# Mutations in a minibinder against a Brevibacterium DUF6194 protein

The target was a DUF6194 domain-containing protein from Brevibacterium.

Target sequence: MHEIIDRFHTLDGLLHIAPEAGGPYPELTWGDHFFYFAPDGEVLANTQPFATIITKDYPDDTASELSAPDRWRLNLHIGRARFSALFGEPGPDVDANADTPGQQSVTDAIHPHPLYRRQGWVAVVNPGSRTEKQVDELLIAAHDDARHRWERAQS

Starting minibinder sequence: SEVEEFIKYVKLAGVELAAGRARYLKKEFKDDEDLKEILDSRLRDIGSPMEDLIRKLEEYVRRKEGQ

Structure prediction before any mutation:
Amino acid sequence: MHEIIDRFHTLDGLLHIAPEAGGPYPELTWGDHFFYFAPDGEVLANTQPFATIITKDYPDDTASELSAPDRWRLNLHIGRARFSALFGEPGPDVDANADTPGQQSVTDAIHPHPLYRRQGWVAVVNPGSRTEKQVDELLIAAHDDARHRWERAQS
Amino acid sequence: SEVEEFIKYVKLAGVELAAGRARYLKKEFKDDEDLKEILDSRLRDIGSPMEDLIRKLEEYVRRKEGQ
């Protein structure tokens, strides 16, 4: 996890929010990481993260089995075009009682995001050596798209 | 309250990443038509400002706390 966080900090205009106890963010998000393109250092009303790291199951998002020890999920907003190049049609969101239990929990593999695949999000549980190069390429692409969205909003 | 926590989440994660949390809230408060209307109308309309959703939820919280 530290290596990926360090990689985000090399990116231009990067803002990193790491919610913790005592801060203004929901307890559910404590220990998670949110990454924005925000060169002014502020999350504006229309600014969304282009990447997140989630470190536990949410009540609405349990497919990756993140409540087990030392499990975390990198989520990247790569957009619909790049998503389609990798996976084709996004398919339905993952139902906890559905067809392929455990696929969303496989470590070091890039998958459609369980909830936000239709919006062009992908997920990787505990990225490692198998996905290292592709994750770095997608991370850079997600950042570049976020920067472009910010630039359009300035005009 | 859980709606207050949801407001904080929307401010952090944005409207798009709040959709799963919104579905969970609607199930948990399935008999609350006012909350359902706010979530259905504001989360589906991506063109709607996040400020509108937050304002409506804050008004909802004030009304429920005033009871």

All structures and binding effects described here were predicted by computation, and none was measured.

## L12I + E16D

The L12I + E16D variant was expected to be a weaker binder than the starting sequence, which remained the parent. In binder helix 1, L12 had rested against target I17, Y25, T29 and F34; isoleucine, branching closer to the backbone, exchanged I17 and T29 for P19. In helix 2, the shorter aspartate still hydrogen-bonded to target Q48 but no longer reached W121 or Q119. Either loss could have contributed.

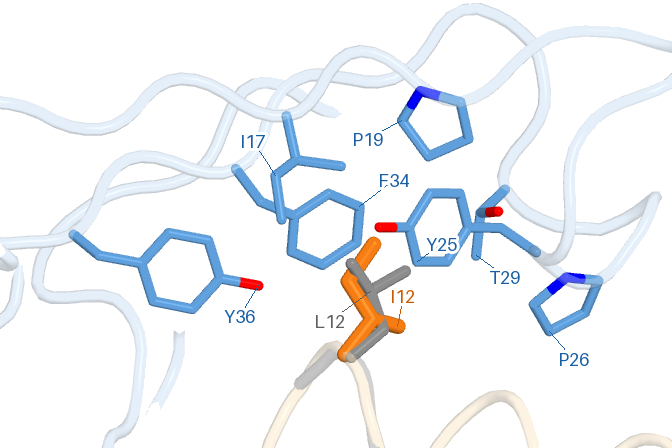
Binder L12I, with the old side chain in gray, the new one in orange and target residues, including I17, P19, Y25 and F34, in blue. Dashes in these pictures mark polar contacts in a single prediction; the text follows the consensus of the predictions, so the two can differ.

## E16Q + S41E

The predicted effect of E16Q + S41E was positive, and both mutations entered the parent sequence. Glutamine, as long as glutamate but neutral, kept the side-chain hydrogen bonds to target Q48 and W121 and lay against Q48 and Q119, although the backbone bond to Q48 disappeared. Position 41, in binder helix 3, made no lasting target contact with either residue. The amide was thus the likelier source of the gain, though it was not tested alone.

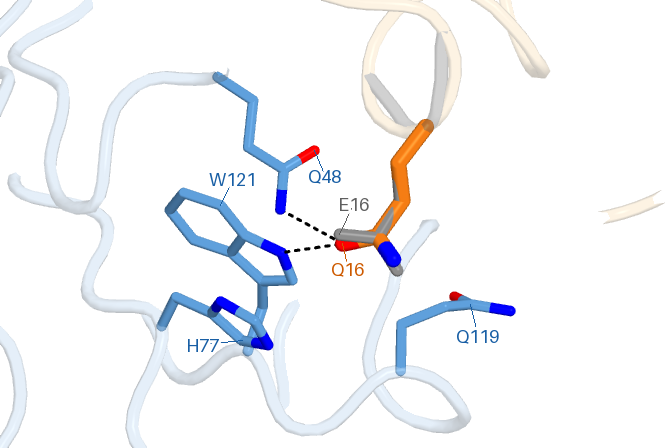
Binder E16Q beside target Q48, H77, Q119 and W121.

## L12W + R21N

L12W + R21N was far inferior to the parent by the score, and its complex could not be modelled reliably. Tryptophan may have been too large for the site around binder L12. Asparagine also removed the charge of R21, in binder helix 2, which had formed a salt bridge with target D60 while leaning on L28.

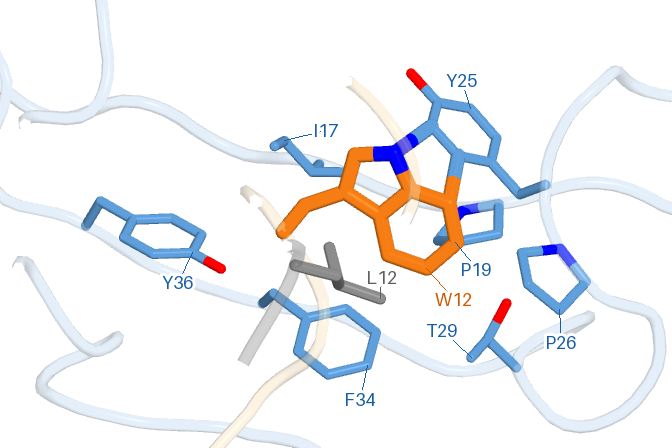
Binder L12W among target I17, Y25, T29 and F34.

## L17H + R23K

A much weaker binder was expected from L17H + R23K. In binder helix 2, L17 had nestled among target P49, Y116 and W121; the more polar histidine lost P49. Nearby, the hydrogen bond from binder G20 to target Y116 vanished, and binder Q16 held target Q48 through its backbone instead of its side chain. Binder R23 had only grazed target D93, so histidine was the more plausible cause.

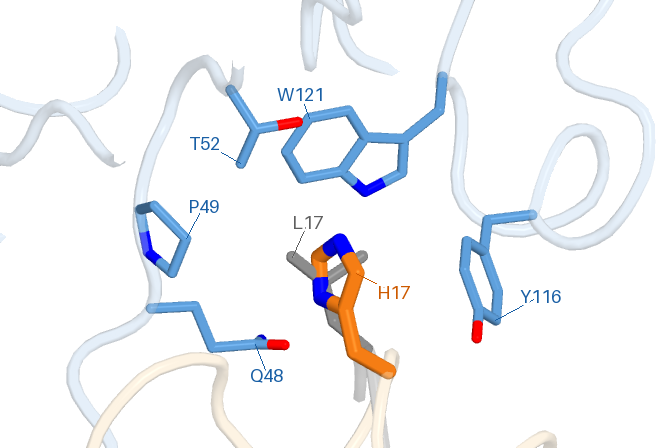
Binder L17H with target Q48, P49, Y116 and W121.

## L12S + G20Y

For L12S + G20Y the predicted effect was strongly negative. No dependable binding geometry emerged, leaving only the parent's contacts as a guide. Serine offered little of leucine's nonpolar surface, while tyrosine put a large ring where the backbone of binder G20, in helix 2, had approached target Y116 to form a hydrogen bond.

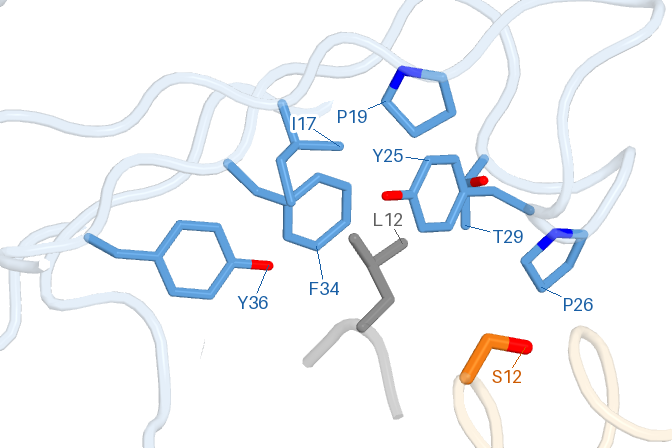
Binder L12S, overlaid on the parent's pose, near target I17, Y25, T29 and F34.

## G20A + E51M

By the score, G20A + E51M was greatly inferior, and the binder's placement became uncertain. Even a methyl group at binder position 20 might have crowded the approach to target Y116. However, methionine simultaneously replaced a helix 4 glutamate that had touched target A45, so the blame could not be assigned to alanine alone.

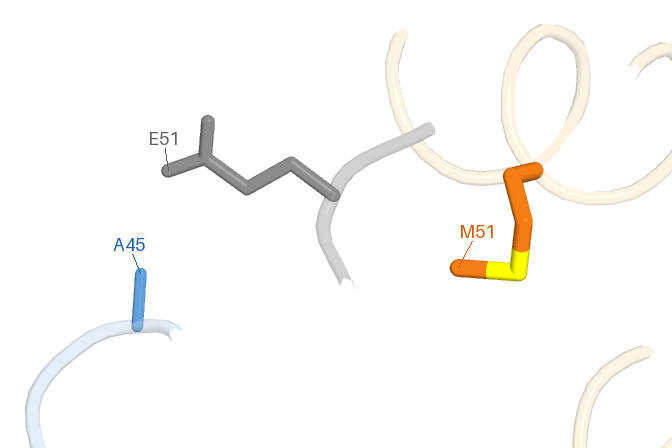
Binder E51M, superimposed on the parent's pose, beside target A45.

## L12F + R21F

The L12F + R21F variant was expected to be a far weaker binder, and it gave no trustworthy model of the complex. Phenylalanine kept binder position 12 hydrophobic but made it broader and more rigid. At position 21 it could offer no positive charge to target D60, a plausible cost regardless of how the ring fitted.

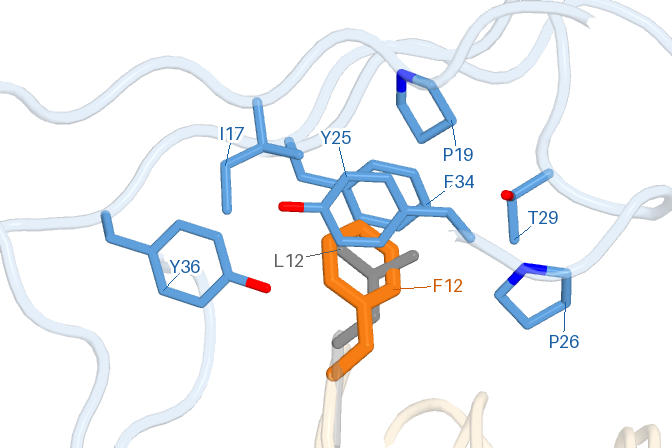
Binder L12F amid target I17, Y25, F34 and Y36.

## K8L + Y9W

K8L + Y9W had a negative predicted effect. In binder helix 1, leucine touched target P26 as lysine had, and tryptophan kept tyrosine's contacts with target T29 and Y58 while adding F34. Elsewhere, a backbone hydrogen bond that binder M50 made to target N46 in the parent was lost. The local contacts did not explain the decline, but added hydrophobic surface brought no net benefit here.

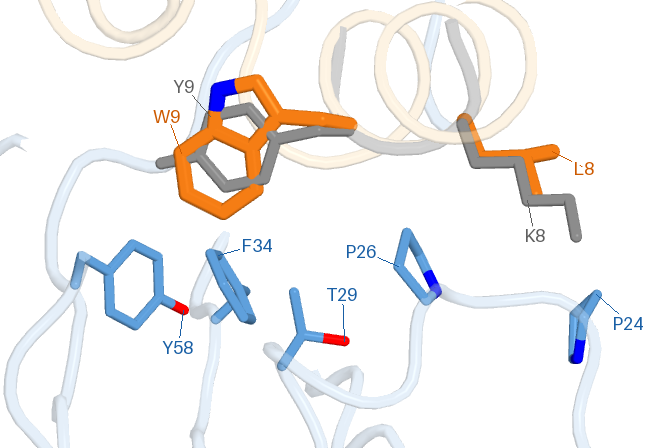
Binder K8L and Y9W with target P26, T29, F34 and Y58.

## E4K + M50E

E4K + M50E was superior by the score and became the parent sequence. In binder helix 4, glutamate gave up methionine's contact with target A45 but stayed against N46 and kept the backbone hydrogen bond to it. Position 4 in helix 1 had no persistent target partner, although binder Y9 newly touched target P26. A polar side chain may have suited the N46 loop, but the two mutations were not separated.

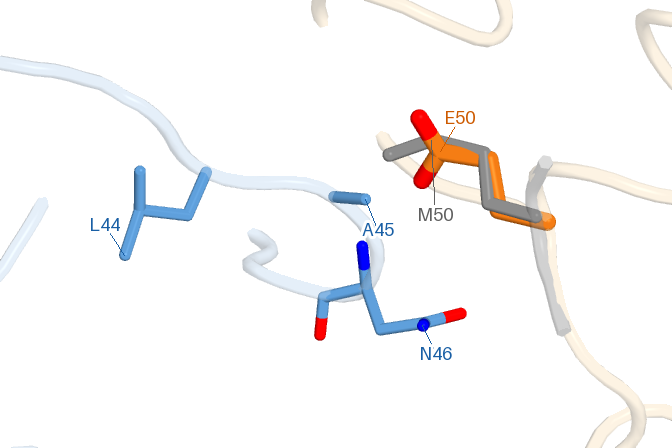
Binder M50E alongside target L44, A45 and N46.

## K11A + Q16H

With K11A + Q16H, the design was expected to be a much weaker binder, and no reliable bound arrangement was found. Binder K11, in helix 1, had merely brushed target V43, whereas Q16 had hydrogen-bonded to target Q48 and W121. Histidine can also donate and accept hydrogen bonds, but its ring may have been unable to reproduce glutamine's reach and geometry.

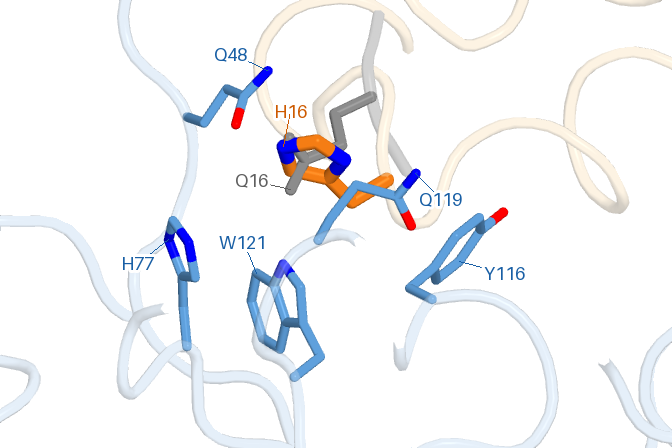
Binder Q16H near target Q48, Y116, Q119 and W121.

## R42M + G66R

R42M + G66R was expected to be a stronger binder, and both mutations were carried forward. Neither position 42 in binder helix 3 nor position 66 at the end of helix 4 engaged the target consistently, before or after mutation. The contacts therefore offered no explanation; an effect on the binder's own fold was one possibility.

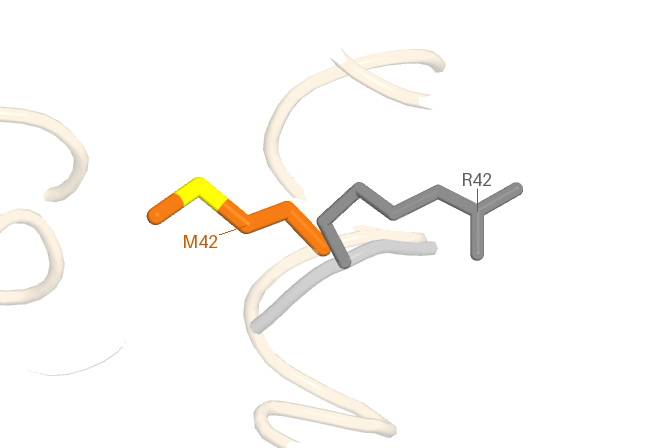
Binder R42M, with no target residue near enough to be drawn.

## L12V + L17F

The predicted effect of L12V + L17F was large and negative, and the mode of binding was left unresolved. Both binder leucines had occupied largely hydrophobic sites. Valine may have fallen short of target I17 and T29, while phenylalanine may have crowded target P49, Y116 and W121. Preserving nonpolar character at both positions was not sufficient.

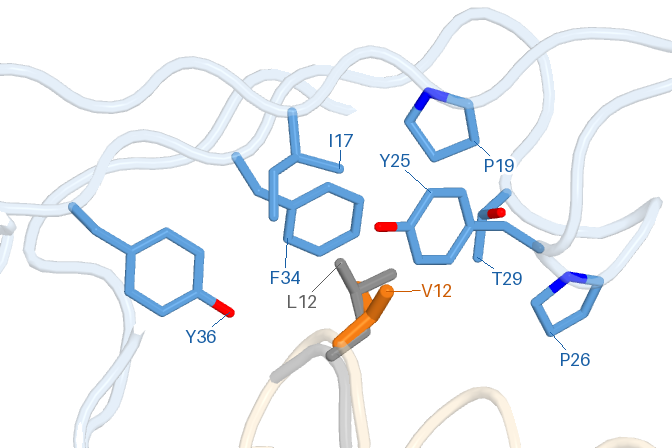
Binder L12V among target I17, Y25, T29 and F34.

## A18Y + G20W

A18Y + G20W proved far inferior by the score. In binder helix 2, tyrosine lost alanine's faint contact with target Y116. Tryptophan reached target L28, P59 and D60, but glycine's backbone hydrogen bond to Y116 was gone. The binder shifted, drawing E5 and K8 of helix 1 away from target P26 and breaking the bond from E5 to the backbone of target E27. The large ring seemed to be accommodated at the expense of the wider interface.

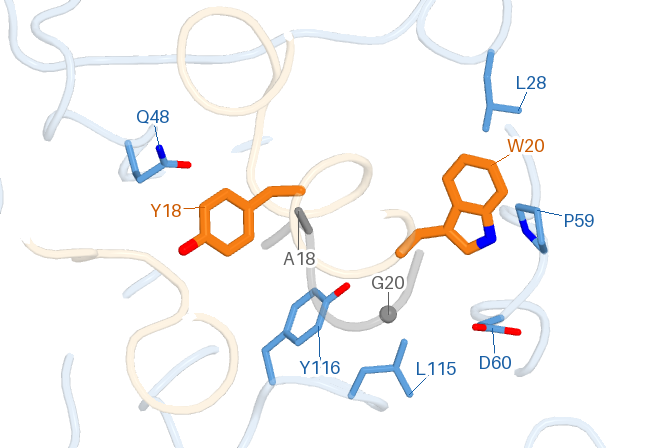
Binder A18Y and G20W with target L28, P59, D60 and Y116.

## Y24N + E50L

Y24N + E50L was expected to be a far weaker binder. In binder helix 2, Y24 had lain against target P59, a commonly favorable pairing of aromatic ring and proline; asparagine touched D60 instead. Leucine at binder position 50 met target A45 and retained the bond from its own backbone to N46, but could not replace the one from glutamate's side chain. Binder E5 and Y9 also lost contact with target P26.

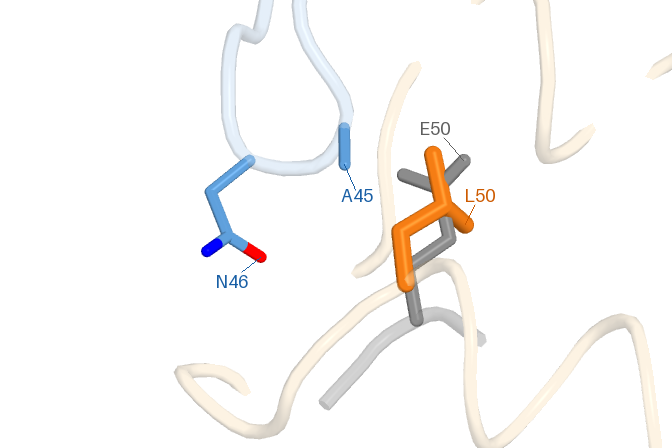
Binder E50L next to target A45 and N46.

## E5Q + L12F

For E5Q + L12F the predicted effect was negative. Binder Q5 kept the hydrogen bond to the backbone of target E27 but left P26. Phenylalanine retained all of leucine's partners and also pressed against target P19, P26 and Y36, so a broader footprint did not guarantee a better design. The milder decline than with L12F + R21F suggested that losing R21 had mattered there, although the parent sequences differed.

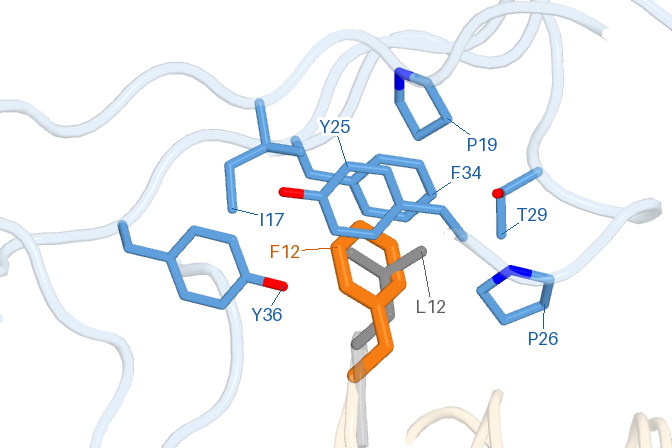
Binder L12F with target I17, P19, Y25, P26, F34 and Y36.

## L12M + R23Y

The L12M + R23Y variant was inferior by the score. Methionine preserved the backbone hydrogen bond to target Y36 and the contacts with I17, Y25 and F34, but traded T29 for P19. Binder position 23, in helix 2, had no stable target contact in either form. An unbranched chain may have filled the site less snugly than leucine, though an indirect cost of tyrosine remained possible.

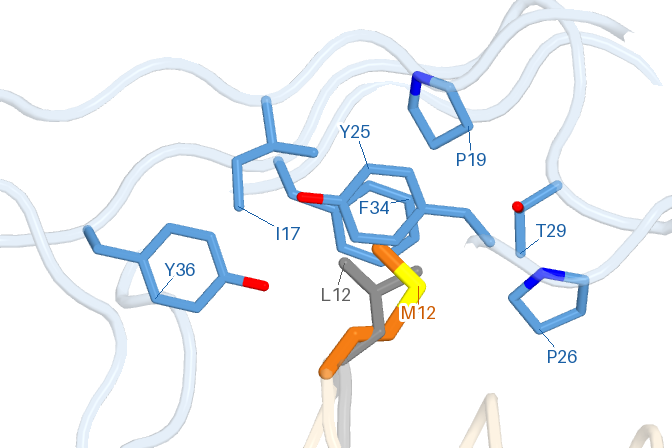
Binder L12M amid target I17, P19, Y25, T29 and F34.

## R23Y + E51M

A weaker binder was expected from R23Y + E51M. Tyrosine again found no regular partner on the target. Methionine stayed against target A45 but lacked the hydrogen bond that binder E51 made to N46 in this parent, and binder E5 and Y9 slipped away from target P26. The missing bond was one possible cause, but R23Y was shared with the preceding variant and could also have contributed.

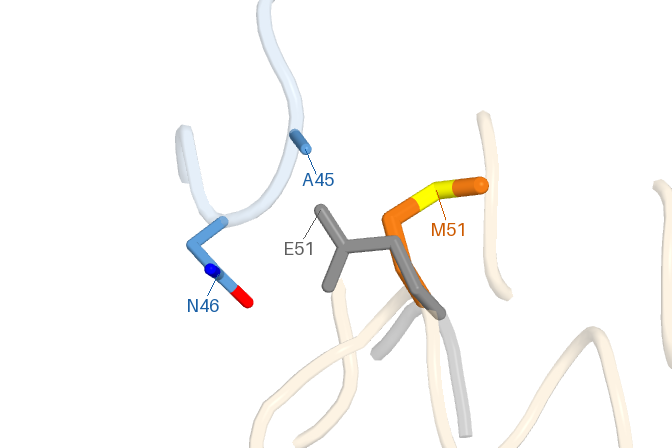
Binder E51M beside target A45 and N46.

## L12Q + E50Q

L12Q + E50Q had a strongly negative predicted effect, and the binder could not be placed with any certainty. Glutamine at binder position 12 would have brought a polar amide among target I17, Y25 and F34, where shedding water would probably be poorly repaid. At position 50 it removed the charge but could in principle still hydrogen-bond to target N46, making that the less likely culprit.

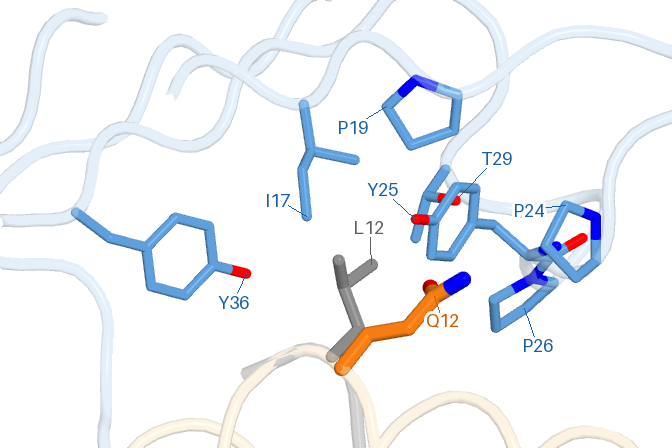
Binder L12Q, laid over the parent's pose, near target I17, Y25, T29 and Y36.

## E51Q + E58R

The predicted effect of E51Q + E58R was roughly neutral, and the parent sequence was retained. Binder Q51 touched target A45 but lost the hydrogen bond to N46, while binder position 58, also in helix 4, formed no lasting contact. Unless the mutations offset each other, that bond contributed little, and its loss alone was unlikely to explain the decline with R23Y + E51M.

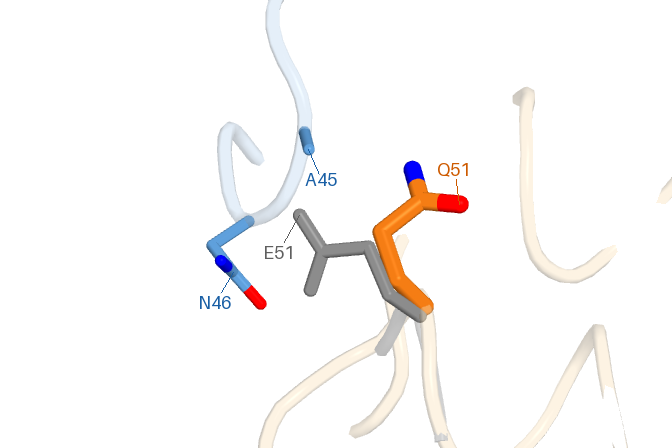
Binder E51Q alongside target A45 and N46.

## E4K + E16Q + S41E + R42M + M50E + G66R

The best design combined E16Q + S41E, E4K + M50E and R42M + G66R. It was expected to be a far stronger binder than the starting sequence, and its interface was modelled with confidence.

Final sequence: SEVKEFIKYVKLAGVQLAAGRARYLKKEFKDDEDLKEILDEMLRDIGSPEEDLIRKLEEYVRRKERQ

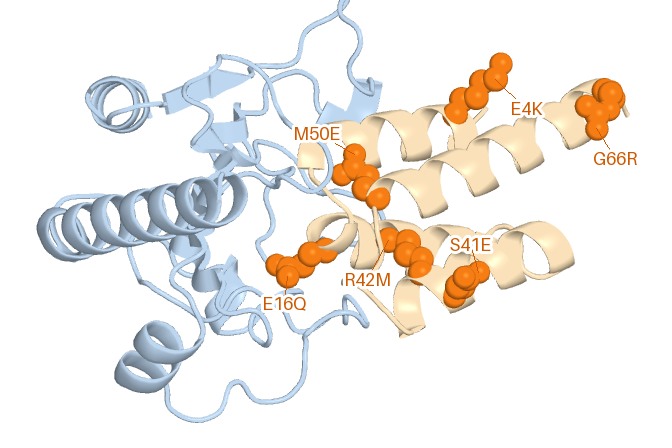
The final complex, with the target in pale blue, the binder in pale orange and side chains that differ from the start as orange spheres.

## What the predictions favored

The predictions favored leucine at binder position 12, against target I17, Y25, T29 and F34, and at position 17, against target P49, Y116 and W121. Every variant that replaced either leucine fared worse, whether the substitute was smaller, larger, differently branched or polar. Because mutations always came in pairs, these and the following preferences remained inferences.

Along binder helix 2, the favored residues were glutamine at 16, long enough to bond with target Q48 and W121; glycine at 20, allowing a close backbone approach to target Y116; arginine at 21, pairing with target D60; and tyrosine at 24, covering target P59. Binder E5, K8 and Y9 supported the interface around target P26. Near target A45 and N46, polar side chains were favored: glutamate at binder position 50, and glutamate or apparently glutamine at 51. Positions outside the interface also changed in every improved variant, with contributions that the contacts could not explain.

The changes to avoid, by these predictions, were reshaping either leucine, adding a side chain at binder position 20, shortening or rigidifying position 16, removing the positive charge at 21, and introducing larger aromatic rings merely to touch more of the target.